A methionine, set on a strand and met by several aromatic side chains of the starting binder, marks this site on a MaoC-like domain-containing protein from Gammaproteobacteria. The binder is a nanobody of 112 residues, numbered sequentially rather than by an antibody scheme.

Target sequence: MAPNKPRLEQAVTLSQQDFDRFAEISGDHNPIHVDPQYASVTRFGATVSHGMLLFSHLRALIARSWPGATLSMQELMFPAPAYADEALTVIVEARQPDDLFTTRVVKADGSVCLEGRARIHIAEENTP

Starting nanobody: EVQLVESGGGLVQAGGSLRLSCVASGIDVASSRLAWYRQPPGNERDWVATIYGDKTTYADSVKGRFTVSRDNAKNTLYLQMNSLEPEDTATYYCWDSYEWIWGQGTLVTVSS

Backbone model:
Amino acid sequence: MAPNKPRLEQAVTLSQQDFDRFAEISGDHNPIHVDPQYASVTRFGATVSHGMLLFSHLRALIARSWPGATLSMQELMFPAPAYADEALTVIVEARQPDDLFTTRVVKADGSVCLEGRARIHIAEENTP
Amino acid sequence: EVQLVESGGGLVQAGGSLRLSCVASGIDVASSRLAWYRQPPGNERDWVATIYGDKTTYADSVKGRFTVSRDNAKNTLYLQMNSLEPEDTATYYCWDSYEWIWGQGTLVTVSS
């Protein structure tokens, strides 16, 4: 492993209660996230996480790991749904040679609920 | 400059097969995290498959029918599509996660 190639990783599992709580906080009450009966007849078949709930775990990991870090660019997409009670892994990984990071949330089977990248500026005294 | 160019799309009958190619320049397919996506007419772009190192992963809807592979000497990513169904009709895109670069897409139409 290259010593100057930082990587962050955190296990996360989200419940339906987490979806409902995020809907209350964010104001996003789309029934695909909070109404199991509605979601059951969609192509997803069950409620799915808000994309921004997944992203909030990425941002929290960054903030906890690198206090004071700033993001100057971010791109996101949500290729696969994240269902309640699935084991997820949040990953932030640097790519040489710049301050560009790939950011992902992945399921145990390797499918990806969040693909992303961000330019993260880590404060000098907080560099891991 | 990084570039991805897809080819191999076309019209095929249900039950048939096609192989798509994605020729890369400016990145090394052998060390890249690459994926296939597809966009059915009038719908959002859906993930199909990813290859990174020795690992491949597939969407449930294509598992067992599609195979992603690469030829490092040609710097080319492939998608072998077997047992095609009308629901596989879409424009297929190659994507690199590190450069966030898409190809132009290649259209696959599966007729009944």

The methionine is target Met77, and the strands of the site also carry Glu75, Arg104, Glu115 and Arg117. Each variant makes one substitution in the nanobody and is compared with the reference, the best design up to that point. All structures and outcomes are computational predictions of the interface, not measurements.

According to the structural model, Thr57Val in CDR2 increases binding to the target. Threonine touches target Gly110, whereas valine lies against both Gly110 and Ser111. Exchanging a hydroxyl for a methyl keeps the branched shape and probably gives a better nonpolar fit to this loop. Val57 enters the reference.

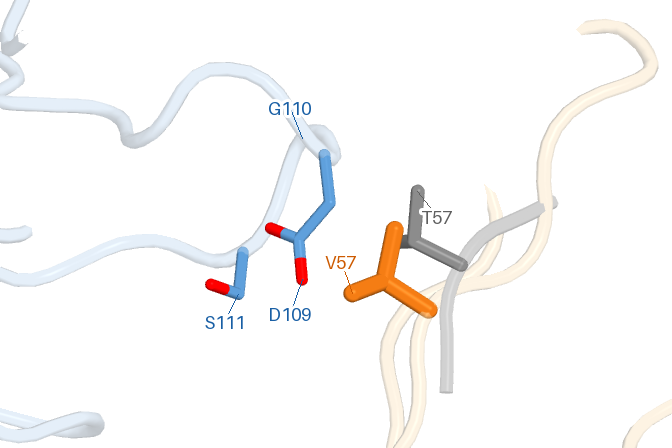
Thr57Val beside target Asp109, Gly110 and Ser111, with the old side chain gray, the new one orange and target residues blue. Throughout, dashed lines are the polar contacts of just the one model drawn; the description keeps to bonds found in a majority of the models.

As long as Trp100Asp is included in CDR3, the binder is predicted to fall far short of the reference. Tryptophan spans target Glu75, Leu76, Met77, Glu115, Gly116 and Arg117, and hydrogen-bonds to Glu75. Aspartate yields no reliable docking arrangement, plausibly because it removes that broad surface and brings negative charge near the glutamates. Trp100 stays.

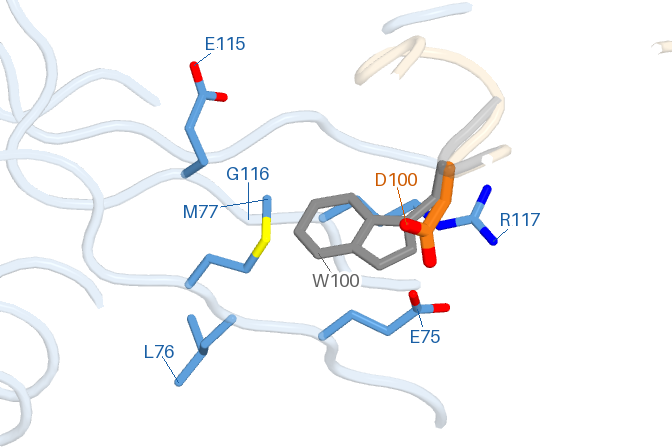
Trp100Asp, overlaid on the reference pose, with target Glu75 to Met77 and Glu115 to Arg117.

Judged against the reference, Arg33Lys in CDR1 confers greatly diminished predicted binding. Arginine forms a salt bridge with target Glu115 and rests against target Arg104 despite their like charges. Lysine keeps the bridge and the nearby positive charge but loses the packing. Flat guanidinium groups can stack, which may explain why charge alone is insufficient. Arg33 is retained.

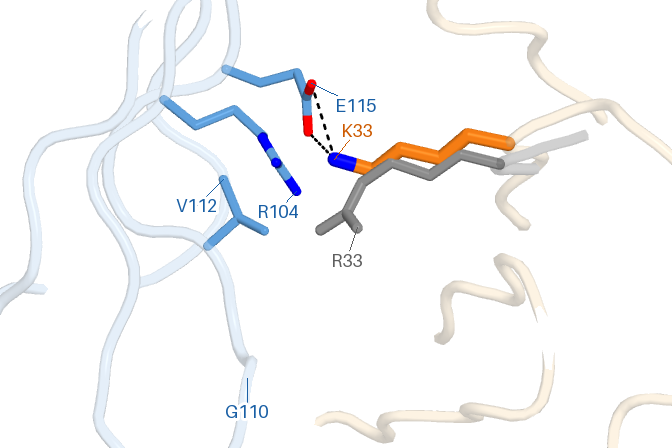
Arg33Lys with target Arg104, Gly110, Val112 and Glu115.

In the structural model, Trp100Phe sharply decreases binding. Phenylalanine still touches target Glu75, Met77, Gly116 and Arg117, but loses Leu76, Glu115 and the hydrogen bond to Glu75. New contacts from binder Tyr37 to target Pro79 and binder Asp46 to target Arg43 do not compensate. The larger indole, with its NH donor, appears to matter beyond simple aromaticity, and it is kept.

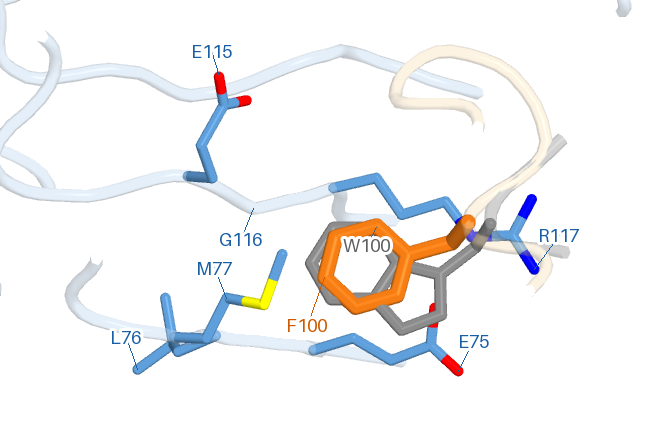
Trp100Phe with target Glu75 to Met77 and Glu115 to Arg117.

With Arg33Gly, the binder is expected to underperform the reference by a wide margin. Glycine gives up both the Glu115 salt bridge and the Arg104 packing, and binder Trp47 loses target Ser111. Binder Tyr52 gains a hydrogen bond to the target Gly110 backbone and touches Val112, evidently too little in exchange. The reference is unchanged.

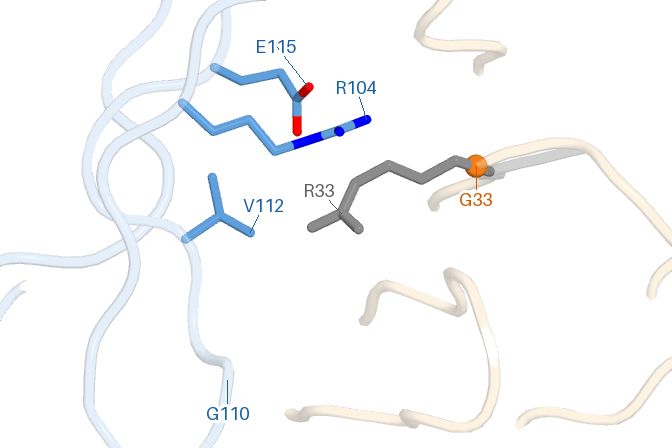
Arg33Gly with target Arg104, Gly110, Val112 and Glu115.

Relative to the reference, Trp100Gln confers much weaker predicted binding. The tryptophan's contacts give way to a complex that cannot be placed with confidence. Glutamine is neutral and can donate hydrogen bonds, so the likely deficit is the ring surface that covers the target strands. The substitution is dropped.

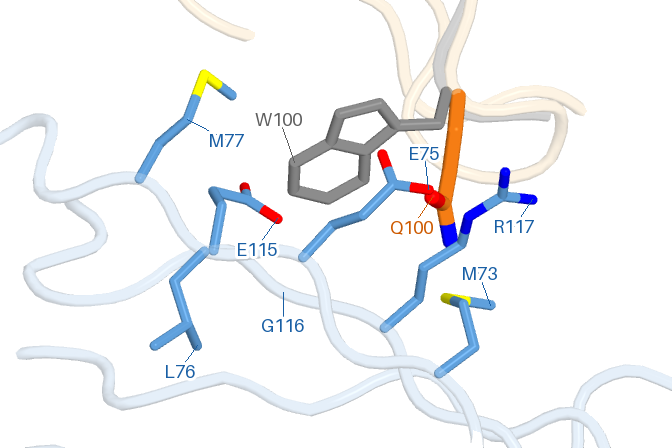
Trp100Gln, overlaid on the reference pose, with target Met73, Glu75 to Met77 and Glu115 to Arg117.

The model indicates that Val57Leu decreases binding. Leucine keeps the contact with target Gly110 but not the one with Ser111. It is larger and branches farther from the backbone, suggesting that this loop favors compact shape as well as nonpolar character. Val57 remains.

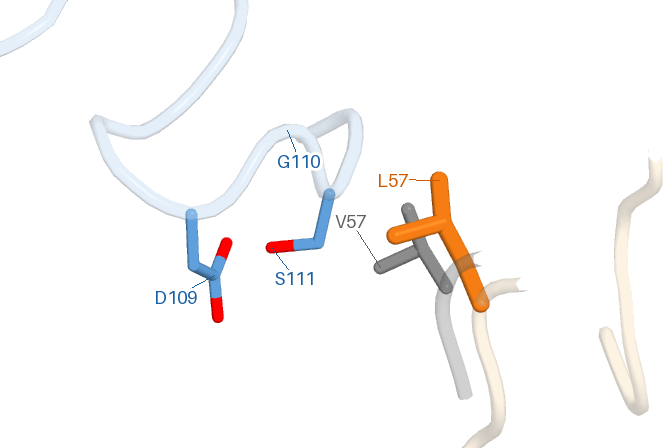
Val57Leu with target Asp109, Gly110 and Ser111.

As long as it carries Trp95Phe in CDR3, the binder is predicted to outbind the reference. Tryptophan touches target Met77 and Glu115, while phenylalanine keeps only Met77, and binder Ser97 now meets Glu115. The smaller ring may preserve the favorable pairing of an aromatic with methionine while letting a polar neighbor approach the carboxylate. Phe95 is carried forward.

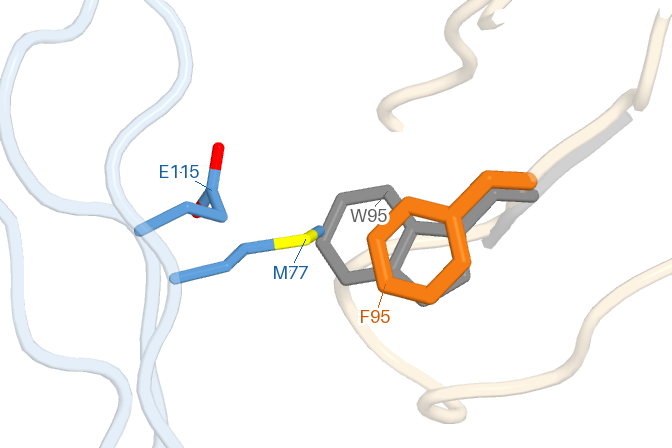
Trp95Phe with target Met77 and Glu115.

Compared with this new reference, Trp100Glu confers severely diminished predicted binding. No dependable pose emerges to replace the tryptophan's packing and hydrogen bond. Glutamate reaches farther than aspartate, but it likewise lacks a ring and would face target Glu75 and Glu115 with like charge. Trp100 is kept.

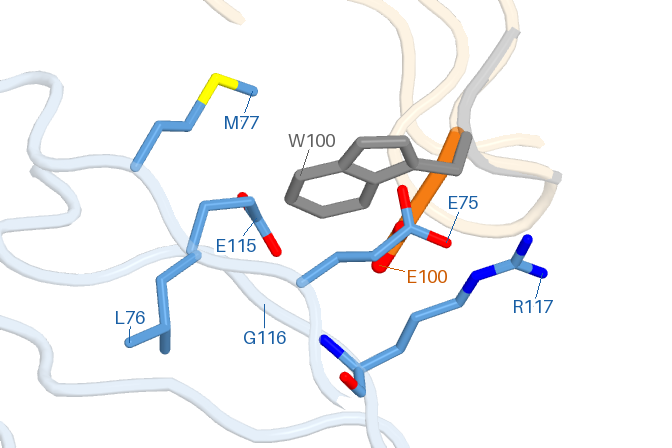
Trp100Glu, overlaid on the reference pose, with target Glu75 to Met77 and Glu115 to Arg117.

According to the model, Ser97Thr in CDR3 leaves binding essentially unaffected. Both residues sit against target Glu115, and both are small and bear a hydroxyl, so the extra methyl seems to be accommodated without benefit. The reference keeps Ser97.

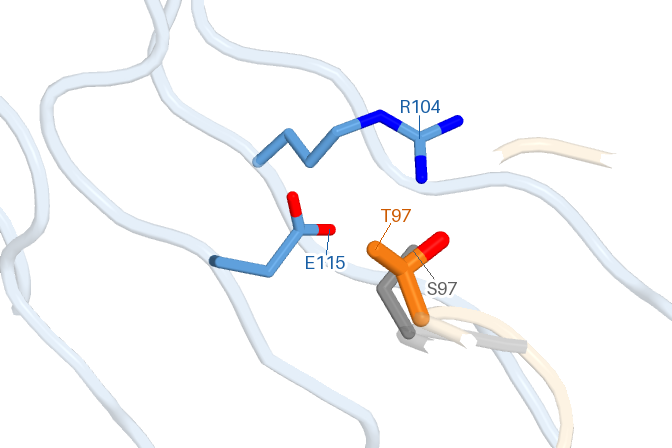
Ser97Thr with target Arg104 and Glu115.

When Ser97Asp is included, the binder is expected to trail the reference by a long way. Serine lies against target Glu115, but with aspartate the binding geometry becomes uncertain. Repulsion between adjacent carboxylates is a reasonable explanation. The variant is set aside.

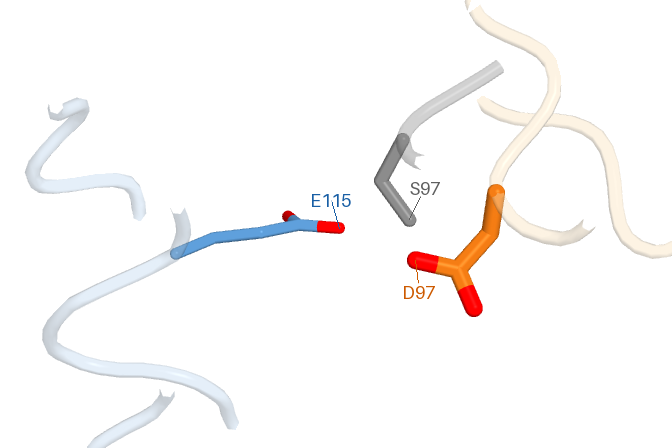
Ser97Asp with target Glu115.

Judged against the reference, the reversion Val57Thr confers diminished predicted binding. Valine's contacts with target Gly110 and Ser111 disappear, and threonine makes no persistent contact of its own. The preference for methyl over hydroxyl thus holds with Phe95 present, and Val57 stays.

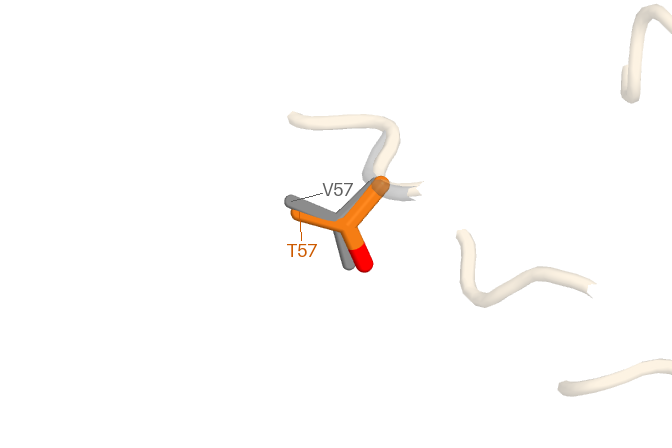
Val57Thr, with the old binder overlaid on the new pose and no target residue near enough to be drawn.

In the modelled complex, Ser97Tyr decreases binding. Tyrosine keeps serine's contact with target Glu115 and also reaches Met77, but binder Trp100 loses its own contact with Glu115. The bulky ring may therefore gain surface at the expense of an important neighbor. Ser97 is retained.

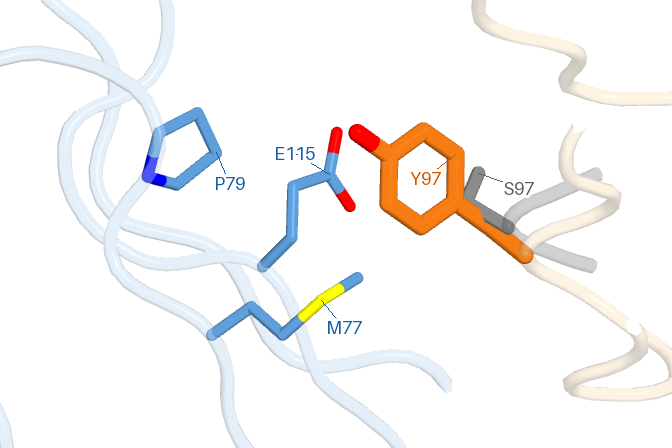
Ser97Tyr with target Met77, Pro79 and Glu115.

With Tyr98Arg in CDR3, the binder is predicted to underperform the reference. Tyrosine lies against target Arg95 and Thr102, and the substitution trades this for a backbone hydrogen bond to Arg95. Binder Ser97 gains a hydrogen bond to target Arg104 and binder Glu99 a salt bridge to target Arg95, while binder Trp100 loses target Leu76. The added polar links apparently do not repay the lost packing, so Tyr98 remains.

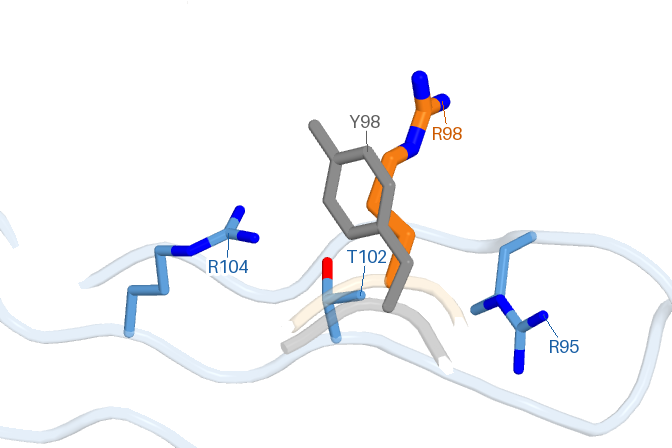
Tyr98Arg with target Arg95, Thr102 and Arg104.

Against the reference that now contains Phe95, Arg33Lys again confers greatly diminished predicted binding. As before, lysine preserves the salt bridge with target Glu115 but not the packing against Arg104. The repetition supports a role for the guanidinium's shape, and Arg33 stays.

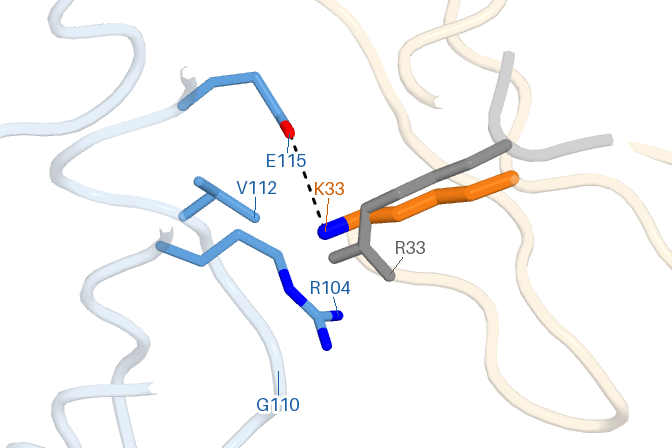
Arg33Lys in the Phe95 background, with target Arg104, Gly110, Val112 and Glu115.

According to the structural model, Tyr52Glu in CDR2 increases binding. Tyrosine has no lasting contact with the target in the reference, whereas glutamate forms a salt bridge with Arg104. Binder Arg33 also settles against target Glu115, and binder Ser97 hydrogen-bonds to it. The new carboxylate may offset the positive charge where binder Arg33 meets target Arg104. Glu52 is adopted.

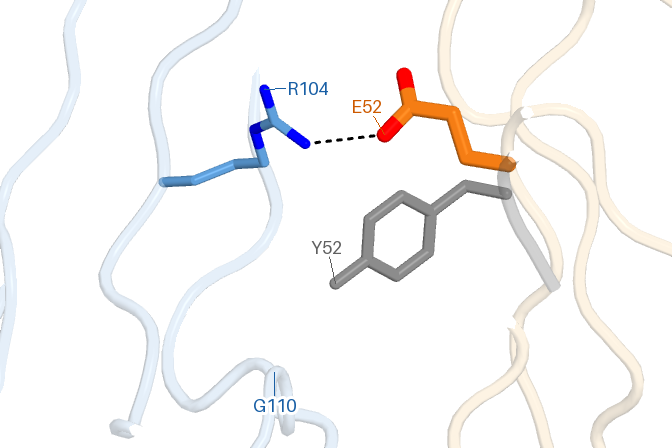
Tyr52Glu with target Arg104 and Gly110.

The best design overall combines Tyr52Glu, Thr57Val and Trp95Phe. Its interface is modelled with confidence, and it is predicted to bind far better than the starting nanobody.

Final nanobody: EVQLVESGGGLVQAGGSLRLSCVASGIDVASSRLAWYRQPPGNERDWVATIEGDKTVYADSVKGRFTVSRDNAKNTLYLQMNSLEPEDTATYYCFDSYEWIWGQGTLVTVSS

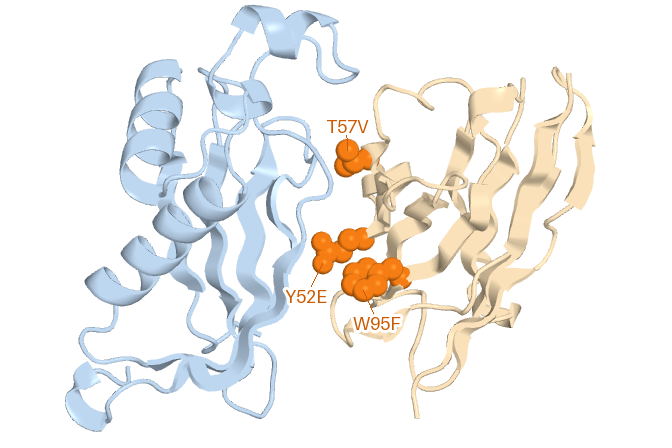
The whole final complex, with the target pale blue, the binder pale orange and the side chains that differ from the start as orange spheres.

For this target, the predictions favor aromatic coverage of the strands beside a network of matched charges. Binder position 100 needs tryptophan, whose broad ring covers target Glu75 to Met77 and Glu115 to Arg117 and hydrogen-bonds to Glu75. Position 33 needs arginine, which bridges to target Glu115 and lies against Arg104, with glutamate at binder position 52 pairing with Arg104. Phenylalanine is preferred to tryptophan at position 95, against target Met77, and compact, nonpolar valine suits position 57, against target Gly110 and Ser111. Position 97 favors a small hydroxyl residue beside target Glu115, and position 98 favors tyrosine against target Arg95 and Thr102. Framework residues Tyr37, Asp46, Trp47 and Trp102 also contribute contacts, although their importance is untested.

The predictions argue most strongly against replacing binder Trp100 or Arg33, even with a similar residue, and against an acid at position 97. They also disfavor bulk at position 97, leucine or threonine at position 57, and exchanging the ring at position 98 for arginine.